The target is the bacterial UPF0235 protein UU76_C0008G0013.

Target sequence: MRVTVFVKLKAKQEKIEKISDTELQVWLREQPVEGKANKELIKLLAKHLKVPQKNIEIISGKTSKHKILEIIM

Starting nanobody, numbered sequentially along the chain: QVQLVESGGGLVQAGDSLRLSCAASGRTFNNAAAGWFRQAPGKERERVASISWSGSRTDYADSVKGRFTISRDNAKRTLYLQMNTLKPEDTAVYYCAARRLLEPYYWGQGTQVTVSS

Predicted structure:
Amino acid sequence: MRVTVFVKLKAKQEKIEKISDTELQVWLREQPVEGKANKELIKLLAKHLKVPQKNIEIISGKTSKHKILEIIM
Amino acid sequence: QVQLVESGGGLVQAGDSLRLSCAASGRTFNNAAAGWFRQAPGKERERVASISWSGSRTDYADSVKGRFTISRDNAKRTLYLQMNTLKPEDTAVYYCAARRLLEPYYWGQGTQVTVSS
């Protein structure tokens, strides 16, 4: 599935909220440093969706707060 | 609602090939992740192959890599599993599955594949 993710950094808590059938809002505690947020995003989503981390790929917006992900089961 | 119906199962000899099909009906199958799972008697259901809705990403269980190929035709709302070089260990009920964002899996009824020596 292809998913648009809106990322908020430096949040008090990690959180996932569904905006639509294809859109998520995600809050991370991480600082905006060098793809560290991307690794934490993938880790959080993999845990929540119960899929391997390798099954989640950022296909667009690796340096943006608005990312497009590809997810397989 | 998404409804999934498998076909193409049967009894074959070791070394044979078989092609499974899964027809999706009801609501749009677009932007759904899809895959094939199997369950042998007395075992838990296991993932066999997965494919993105675009077809650009695939993943396979180690036991089937190089022998099985997953594909999809989104215009026909159909998922396929090409199974080559079949082994007795591949004997199972094969299930088509689909998943939408943050939703449970949708399952087909299953199709039996039996591989004899």

All structures and binding outcomes here were predicted by computer, and none was measured.

The first mutant combined Ala34 to Val in the binder's CDR1 with Trp53 to Thr in CDR2, and predicted affinity rose. Position 34 only grazed target Met73 before and after. Thr53 kept the tryptophan's faint contact with target Met1 and Glu70 and also brushed Arg2, while binder Asn31 lost its hydrogen bond to the Arg2 backbone. These contacts did not explain the gain, and neither replacement could be credited alone. The pair became the working design.

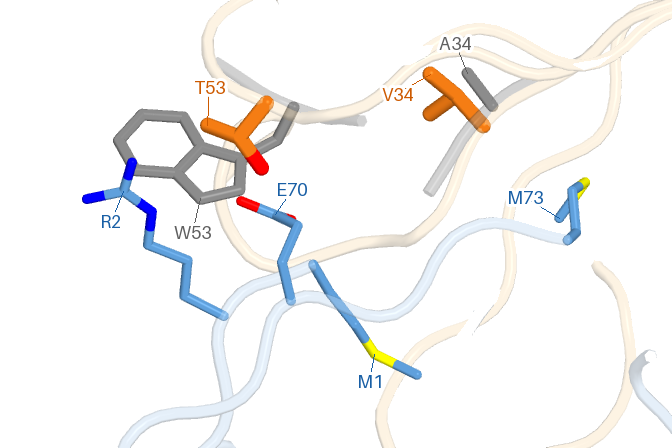
Trp53 to Thr and Ala34 to Val near target Met1, Arg2, Glu70 and Met73, with old side chains gray, new ones orange and target residues blue. These views use one predicted model apiece and draw its polar contacts as dashes; a bond that most other predictions lack is treated as absent in the text.

Leu101 to Ile, in CDR3, left predicted affinity about level. Leucine had packed against target Met1, Val3 and the stretch from Asp21 to Leu24, with a backbone hydrogen bond to Lys18. Isoleucine gave up that bond and the Asp21 to Glu23 contacts, but held Met1, Val3 and Leu24 and reached Leu49. Filling this hydrophobic patch seemed possible with either isomer. Leucine stayed.

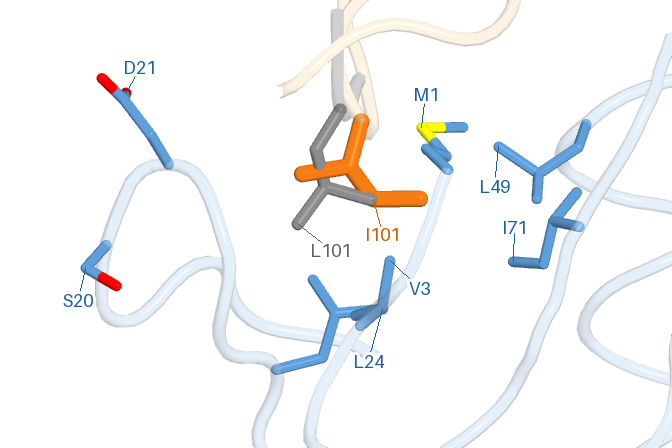
Leu101 to Ile among target Met1, Val3, Asp21, Leu24 and Leu49.

With Arg27 to Glu in CDR1, the calculation showed no real preference. The arginine's salt bridge to target Asp21 disappeared, and glutamate found no lasting partner. That bridge was apparently dispensable in this setting, perhaps because binder Arg100 could also pair with Asp21. The replacement was not kept.

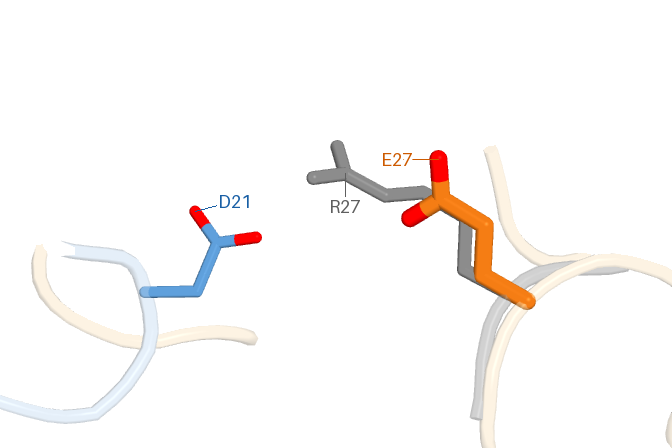
Arg27 to Glu beside target Asp21.

Ala33 to Leu, also in CDR1, was predicted to improve binding. Alanine had touched target Met1 and Met73, and leucine added Ile71 and Ile72, probably filling nonpolar space that a methyl group could not span. In CDR3, Arg99 gained a hydrogen bond to the target's His48 backbone, Leu101 reached Leu49 and Leu102 reached Ile16, although binder Ser52 stopped packing against Glu70. Leu33 entered the working design.

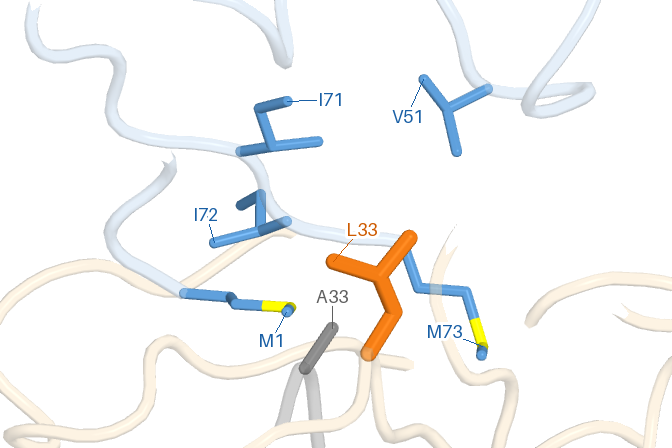
Ala33 to Leu with target Met1, Ile71, Ile72 and Met73.

A CDR3 double mutant, Ala98 to Leu with Arg100 to Lys, performed much like the working design in silico. Leu98 was as marginal to target Met73 as alanine had been. Lysine, another long cation, reproduced both the salt bridge to target Asp21 and the unfavorable closeness to Lys18. Binder Leu102 picked up target Leu49, while Tyr105 lost a hydrogen bond to the Lys50 backbone. Neither replacement was carried forward.

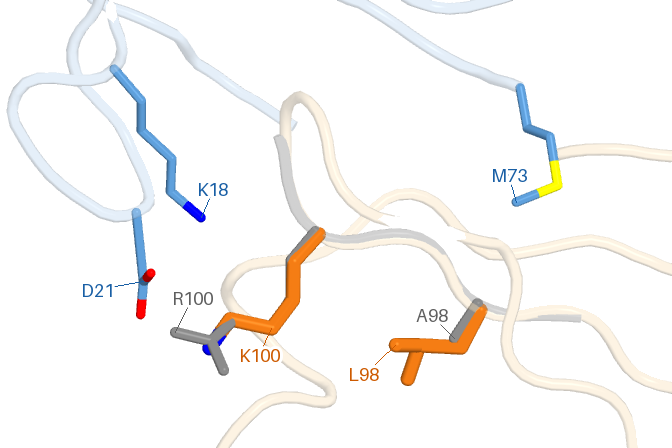
Arg100 to Lys and Ala98 to Leu near target Lys18, Asp21 and Met73.

Predicted affinity fell sharply with Arg100 to Thr. The short threonine made no steady contact with the target, so the Asp21 salt bridge went along with the repulsion from Lys18. Binder Leu101 also lost its backbone hydrogen bond to Lys18, and Ala97 came away from target Met73. A small, beta-branched residue may have been unable to hold this part of CDR3 in place. Arg100 was retained.

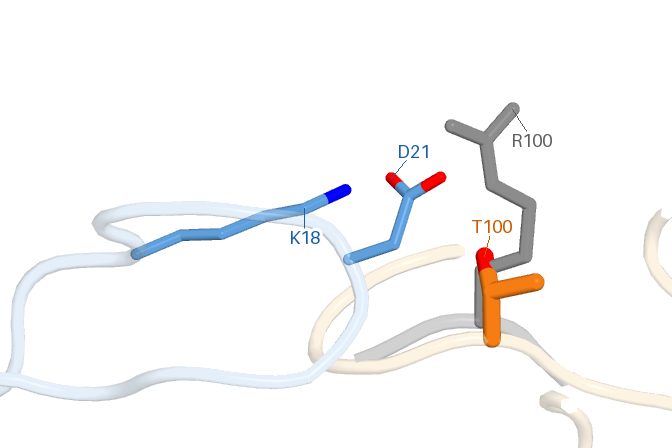
Arg100 to Thr beside target Lys18 and Asp21.

Ser50 to Asn, in CDR2, was disfavored by the calculation. Serine had both packed against target Met73 and hydrogen-bonded to its backbone. Asparagine packed against Ile72 and Met73 but made no such bond. The small hydroxyl probably fitted a geometry that the longer amide could not match, and serine remained.

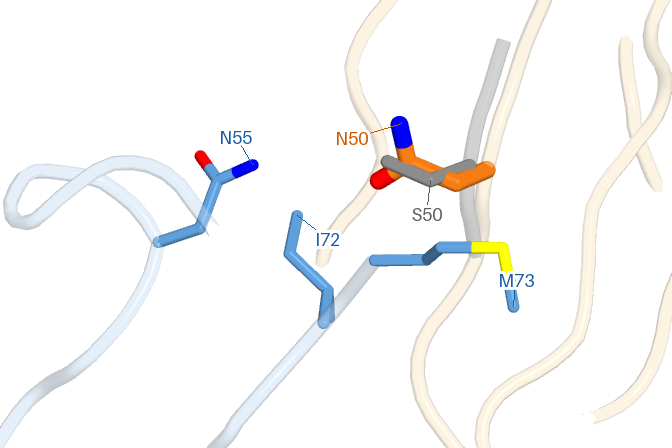
Ser50 to Asn near target Asn55, Ile72 and Met73.

Leu101 to Ile was tried again, now alongside Leu33, and predicted binding was essentially unchanged. This time isoleucine preserved the backbone hydrogen bond to target Lys18 and packed against Lys18, Asp21, Leu24 and Leu49, but let go of Met1, Val3 and Thr22. Its neighbor Leu102 traded target Ile16 and Lys18 for Leu49. The loop appeared able to redistribute its packing at little cost. The working design kept leucine.

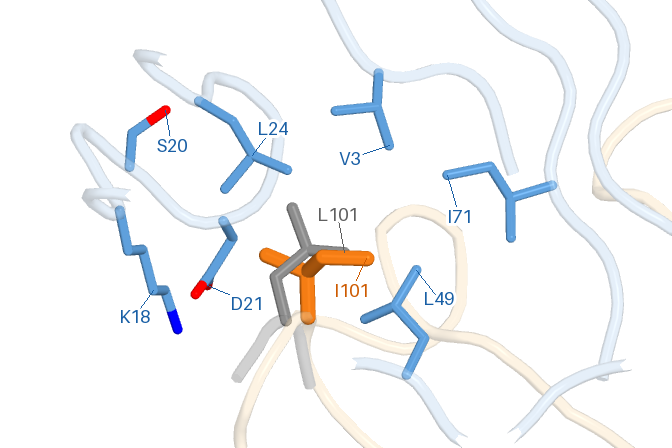
Leu101 to Ile among target Val3, Lys18, Asp21, Leu24 and Leu49.

Replacing CDR2 Asp59 with Leu was predicted to impair binding. Aspartate had formed a salt bridge with target Lys54, whereas leucine lay against Asn55 and Ile72. Binder Arg47 gained a hydrogen bond to the target's Lys50 backbone and Ser52 packed against Ile72, while Asn31 left Thr22. The new contacts seemingly could not make up for the charge pair, so Asp59 stayed.

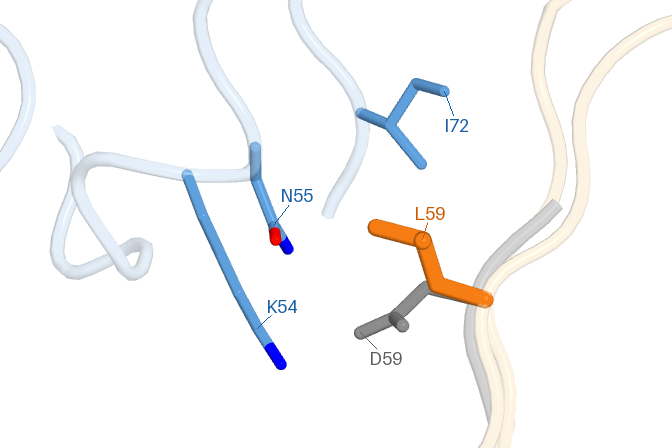
Asp59 to Leu with target Lys54, Asn55 and Ile72.

Ser52 to Val in CDR2, together with Leu101 to Tyr in CDR3, underperformed badly in silico. The mutant could not be placed reliably on the target, so its contacts were unknown. Ser52 had only skimmed target Met1, Glu70 and Ile72, while Leu101 had been nestled among Met1, Val3, Leu24 and Leu49. A rigid phenol ring may have been too large for that site, though valine could also have contributed. Both were dropped.

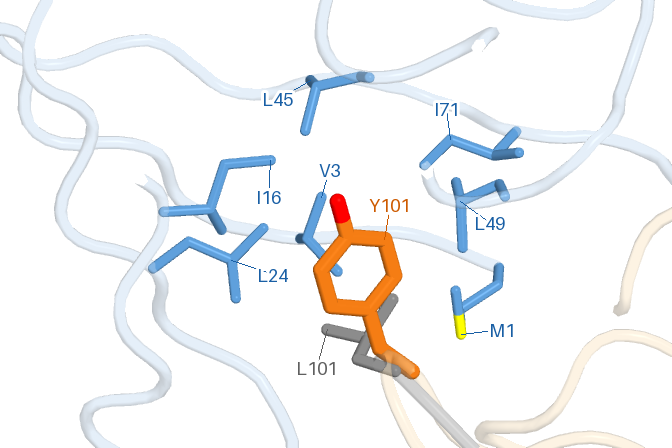
Leu101 to Tyr with target Met1, Val3, Ile16, Leu24, Leu45, Leu49 and Ile71.

Asn31 to Tyr, in CDR1, made little difference to predicted affinity. Both side chains rested against Asp21 and Thr22 in a target loop. The ring found no additional partner, which suggested that this polar edge had room for bulk but no use for it. Asparagine was kept.

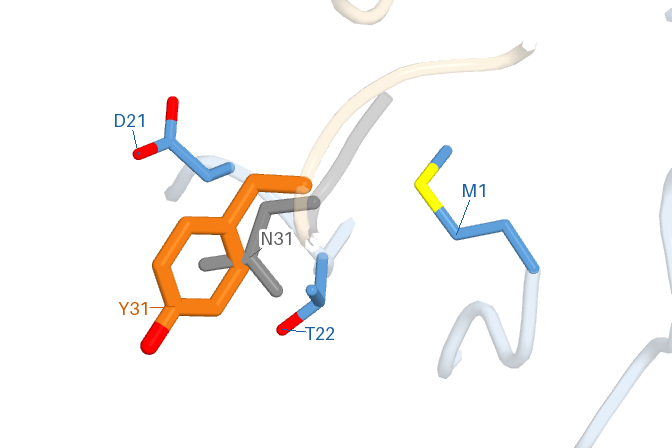
Asn31 to Tyr near target Met1, Asp21 and Thr22.

The calculation strongly disfavored Ser50 to Tyr in CDR2 combined with Leu102 to Gly in CDR3. Tyr50 lost serine's hold on target Met73, instead hydrogen-bonding to Glu70 and the backbones of Met1 and Ile71 and packing against Ile72. Gly102 abandoned target Ile16, Lys18 and Leu24 and merely brushed His48 and Leu49. The binder shifted on the target, pulling Leu33 off Met1 and Ile71. Crowding at position 50, lost packing at 102, or both could have been responsible. Neither was adopted.

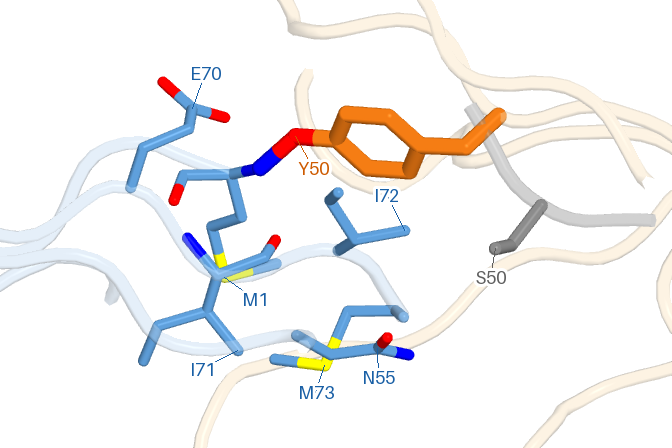
Ser50 to Tyr near target Met1, Glu70, Ile71, Ile72 and Met73.

Arg100 to Tyr raised predicted affinity. Tyrosine made only light contact with target Lys18 and Asp21, removing both the arginine's like-charge encounter and its salt bridge. Binder Arg27 took up the pairing with Asp21, itself coming close to Lys18, while Ala97 lost target Met73 and Tyr105 its bond to the Lys50 backbone. Position 100 therefore did not need a charge. Given the threonine result, a large side chain may have supported the loop, although the contacts explained the gain only partly. Tyr100 joined the working design.

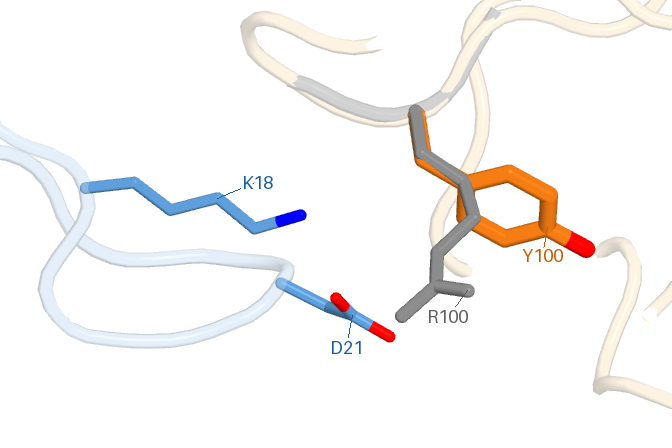
Arg100 to Tyr beside target Lys18 and Asp21.

Arg27 to Gln then lowered predicted affinity. Glutamine had no stable target contact, so the Asp21 salt bridge was lost, as was the backbone hydrogen bond from binder Leu101 to target Lys18. The contrast with the harmless glutamate replacement suggested that Arg27 mattered more once Arg100 was no longer available to pair with Asp21. Arginine remained.

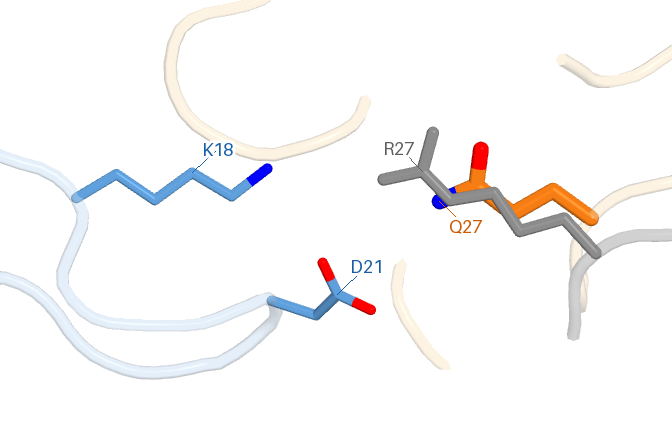
Arg27 to Gln beside target Lys18 and Asp21.

Asn31 to Asp in CDR1, with Ala98 to Ile in CDR3, neither helped nor hurt appreciably in the calculation. Asp31 stayed against target Thr22 but left the like-charged Asp21. Ile98 grazed target Met73, which alanine had not steadily reached, and binder Ala97 packed there too. Arg27 lost its bridge to Asp21 without a net penalty, so that bond alone could not account for the arginine's value. The working design was unchanged.

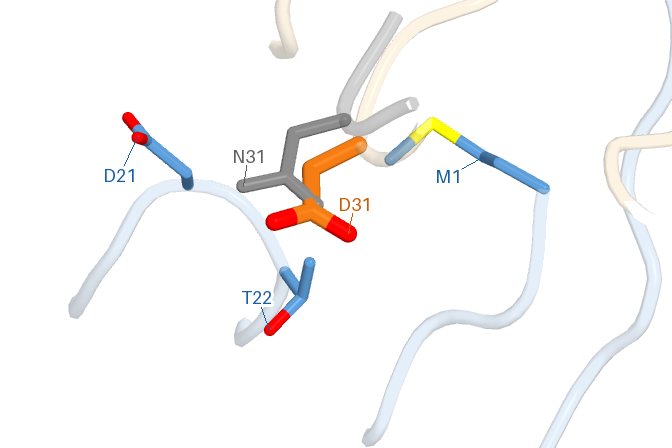
Asn31 to Asp near target Met1, Asp21 and Thr22.

Gly35 to Glu, at the end of CDR1, plus Tyr100 to His was predicted to impair binding severely. No trustworthy arrangement of the complex emerged. Gly35 had lain just within reach of target Met73, and Tyr100 had lightly touched Lys18 and Asp21. Putting a carboxylate where there had been no side chain, next to the hydrophobic Met73, was a plausible cause, but its effect could not be separated from histidine's. The pair was discarded.

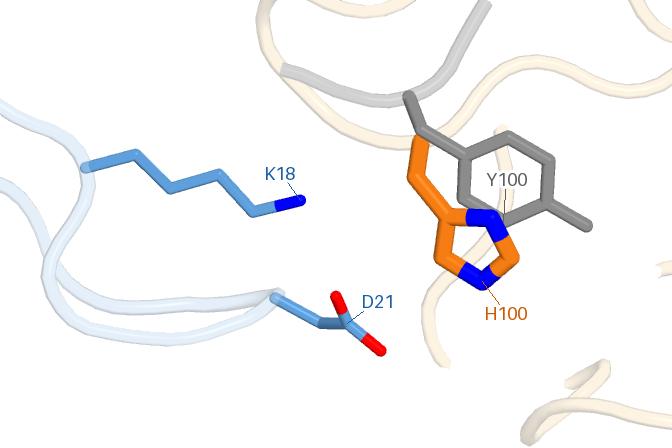
Tyr100 to His beside target Lys18 and Asp21.

For Ser54 to Asp in CDR2, predicted affinity held steady. Serine had no consistent target contact, and aspartate only brushed target Arg2 without forming a salt bridge. The position was probably too peripheral for the opposite charges to count, and serine stayed.

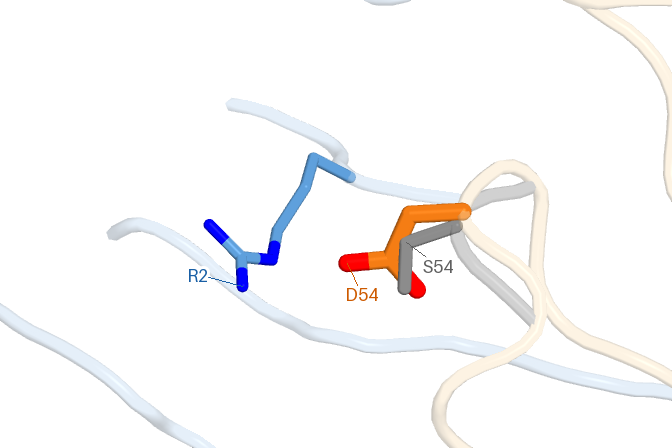
Ser54 to Asp near target Arg2.

Val34 to Phe underperformed the working design in silico. Despite its size, phenylalanine touched target Met73 no more firmly than valine had. Binder Leu33 lost its packing against target Ile72, although Ala97, Leu101 and Tyr105 gained contacts with Met73, Asp21 and Lys50, respectively. Position 34 probably faced into the nanobody, where a ring could have disturbed the placement of Leu33. Valine was retained.

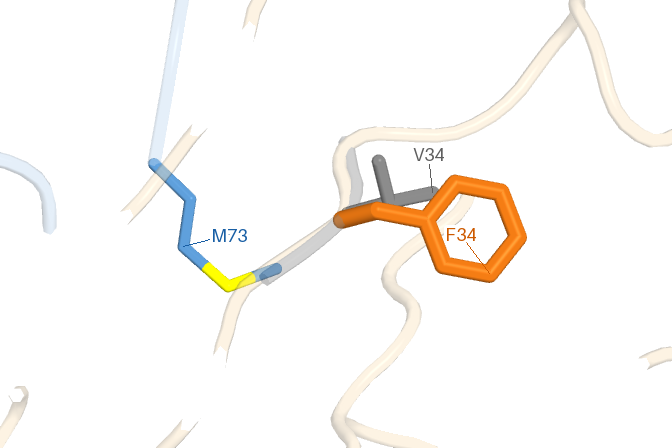
Val34 to Phe near target Met73.

Arg27 to Lys with Tyr100 to His reduced predicted affinity. Neither new side chain engaged the target steadily. Lysine kept the positive charge but not the bridge to target Asp21, and histidine lost tyrosine's light contact with Lys18 and Asp21. Binder Leu101 again lost its backbone hydrogen bond to Lys18. Either replacement might have loosened this side of the interface, and neither was kept.

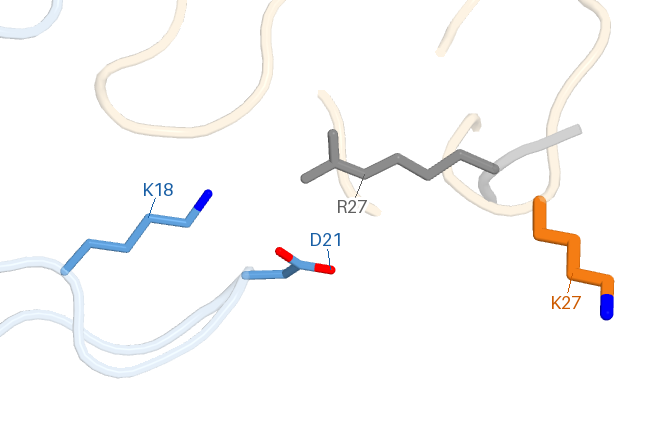
Arg27 to Lys beside target Lys18 and Asp21.

The best design overall carried Ala33 to Leu, Ala34 to Val, Trp53 to Thr and Arg100 to Tyr. Its predicted binding was far better than that of the starting nanobody, and its interface was modelled with confidence.

Final sequence: QVQLVESGGGLVQAGDSLRLSCAASGRTFNNALVGWFRQAPGKERERVASISTSGSRTDYADSVKGRFTISRDNAKRTLYLQMNTLKPEDTAVYYCAARYLLEPYYWGQGTQVTVSS

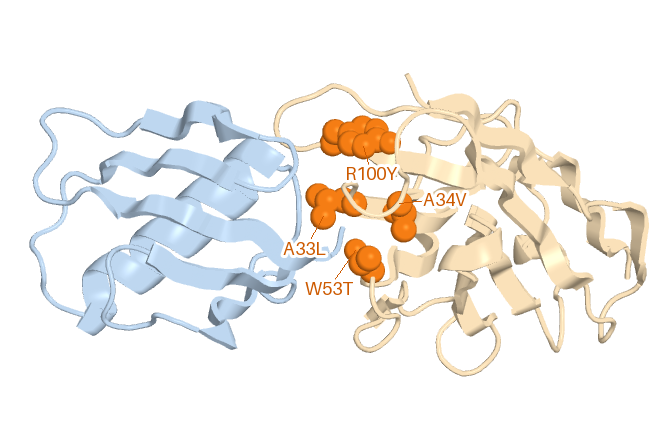
The whole final complex, with the target pale blue, the binder pale orange and the side chains that differ from the start as orange spheres.

Taken together, the predictions favored aliphatic side chains on the target's hydrophobic patches. Binder Leu33 covered target Met1 and Ile71 to Met73. Leucine at 101, or isoleucine in the designs where it was tested, occupied the site around Val3, Leu24 and Leu49, with Leu102 alongside on Ile16, Lys18 and Leu24. Framework Phe37 and Arg47 also packed against target Met73, though neither was varied.

Around that core, the calculation preferred a small hydroxyl at binder position 50 for the Met73 backbone and an acid at 59 for target Lys54. It favored a large residue at 100, with tyrosine the best tried, accompanied by Arg27 facing target Asp21. The untested binder Arg57 and Arg99 added a salt bridge to target Glu57 and hydrogen bonds to the His48 and Leu49 backbones. Val34 and Thr53 were favored as a pair, while positions 31, 54 and 98 tolerated change without predicted benefit.

The predictions argued against enlarging Ser50, swapping Asp59 for a hydrophobic residue, putting threonine at 100 or phenylalanine at 34, and giving up Arg27 once Tyr100 was present. Glu35, Val52, His100, Tyr101 and Gly102 appeared only in disfavored double mutants, so they remained suspect without being individually implicated.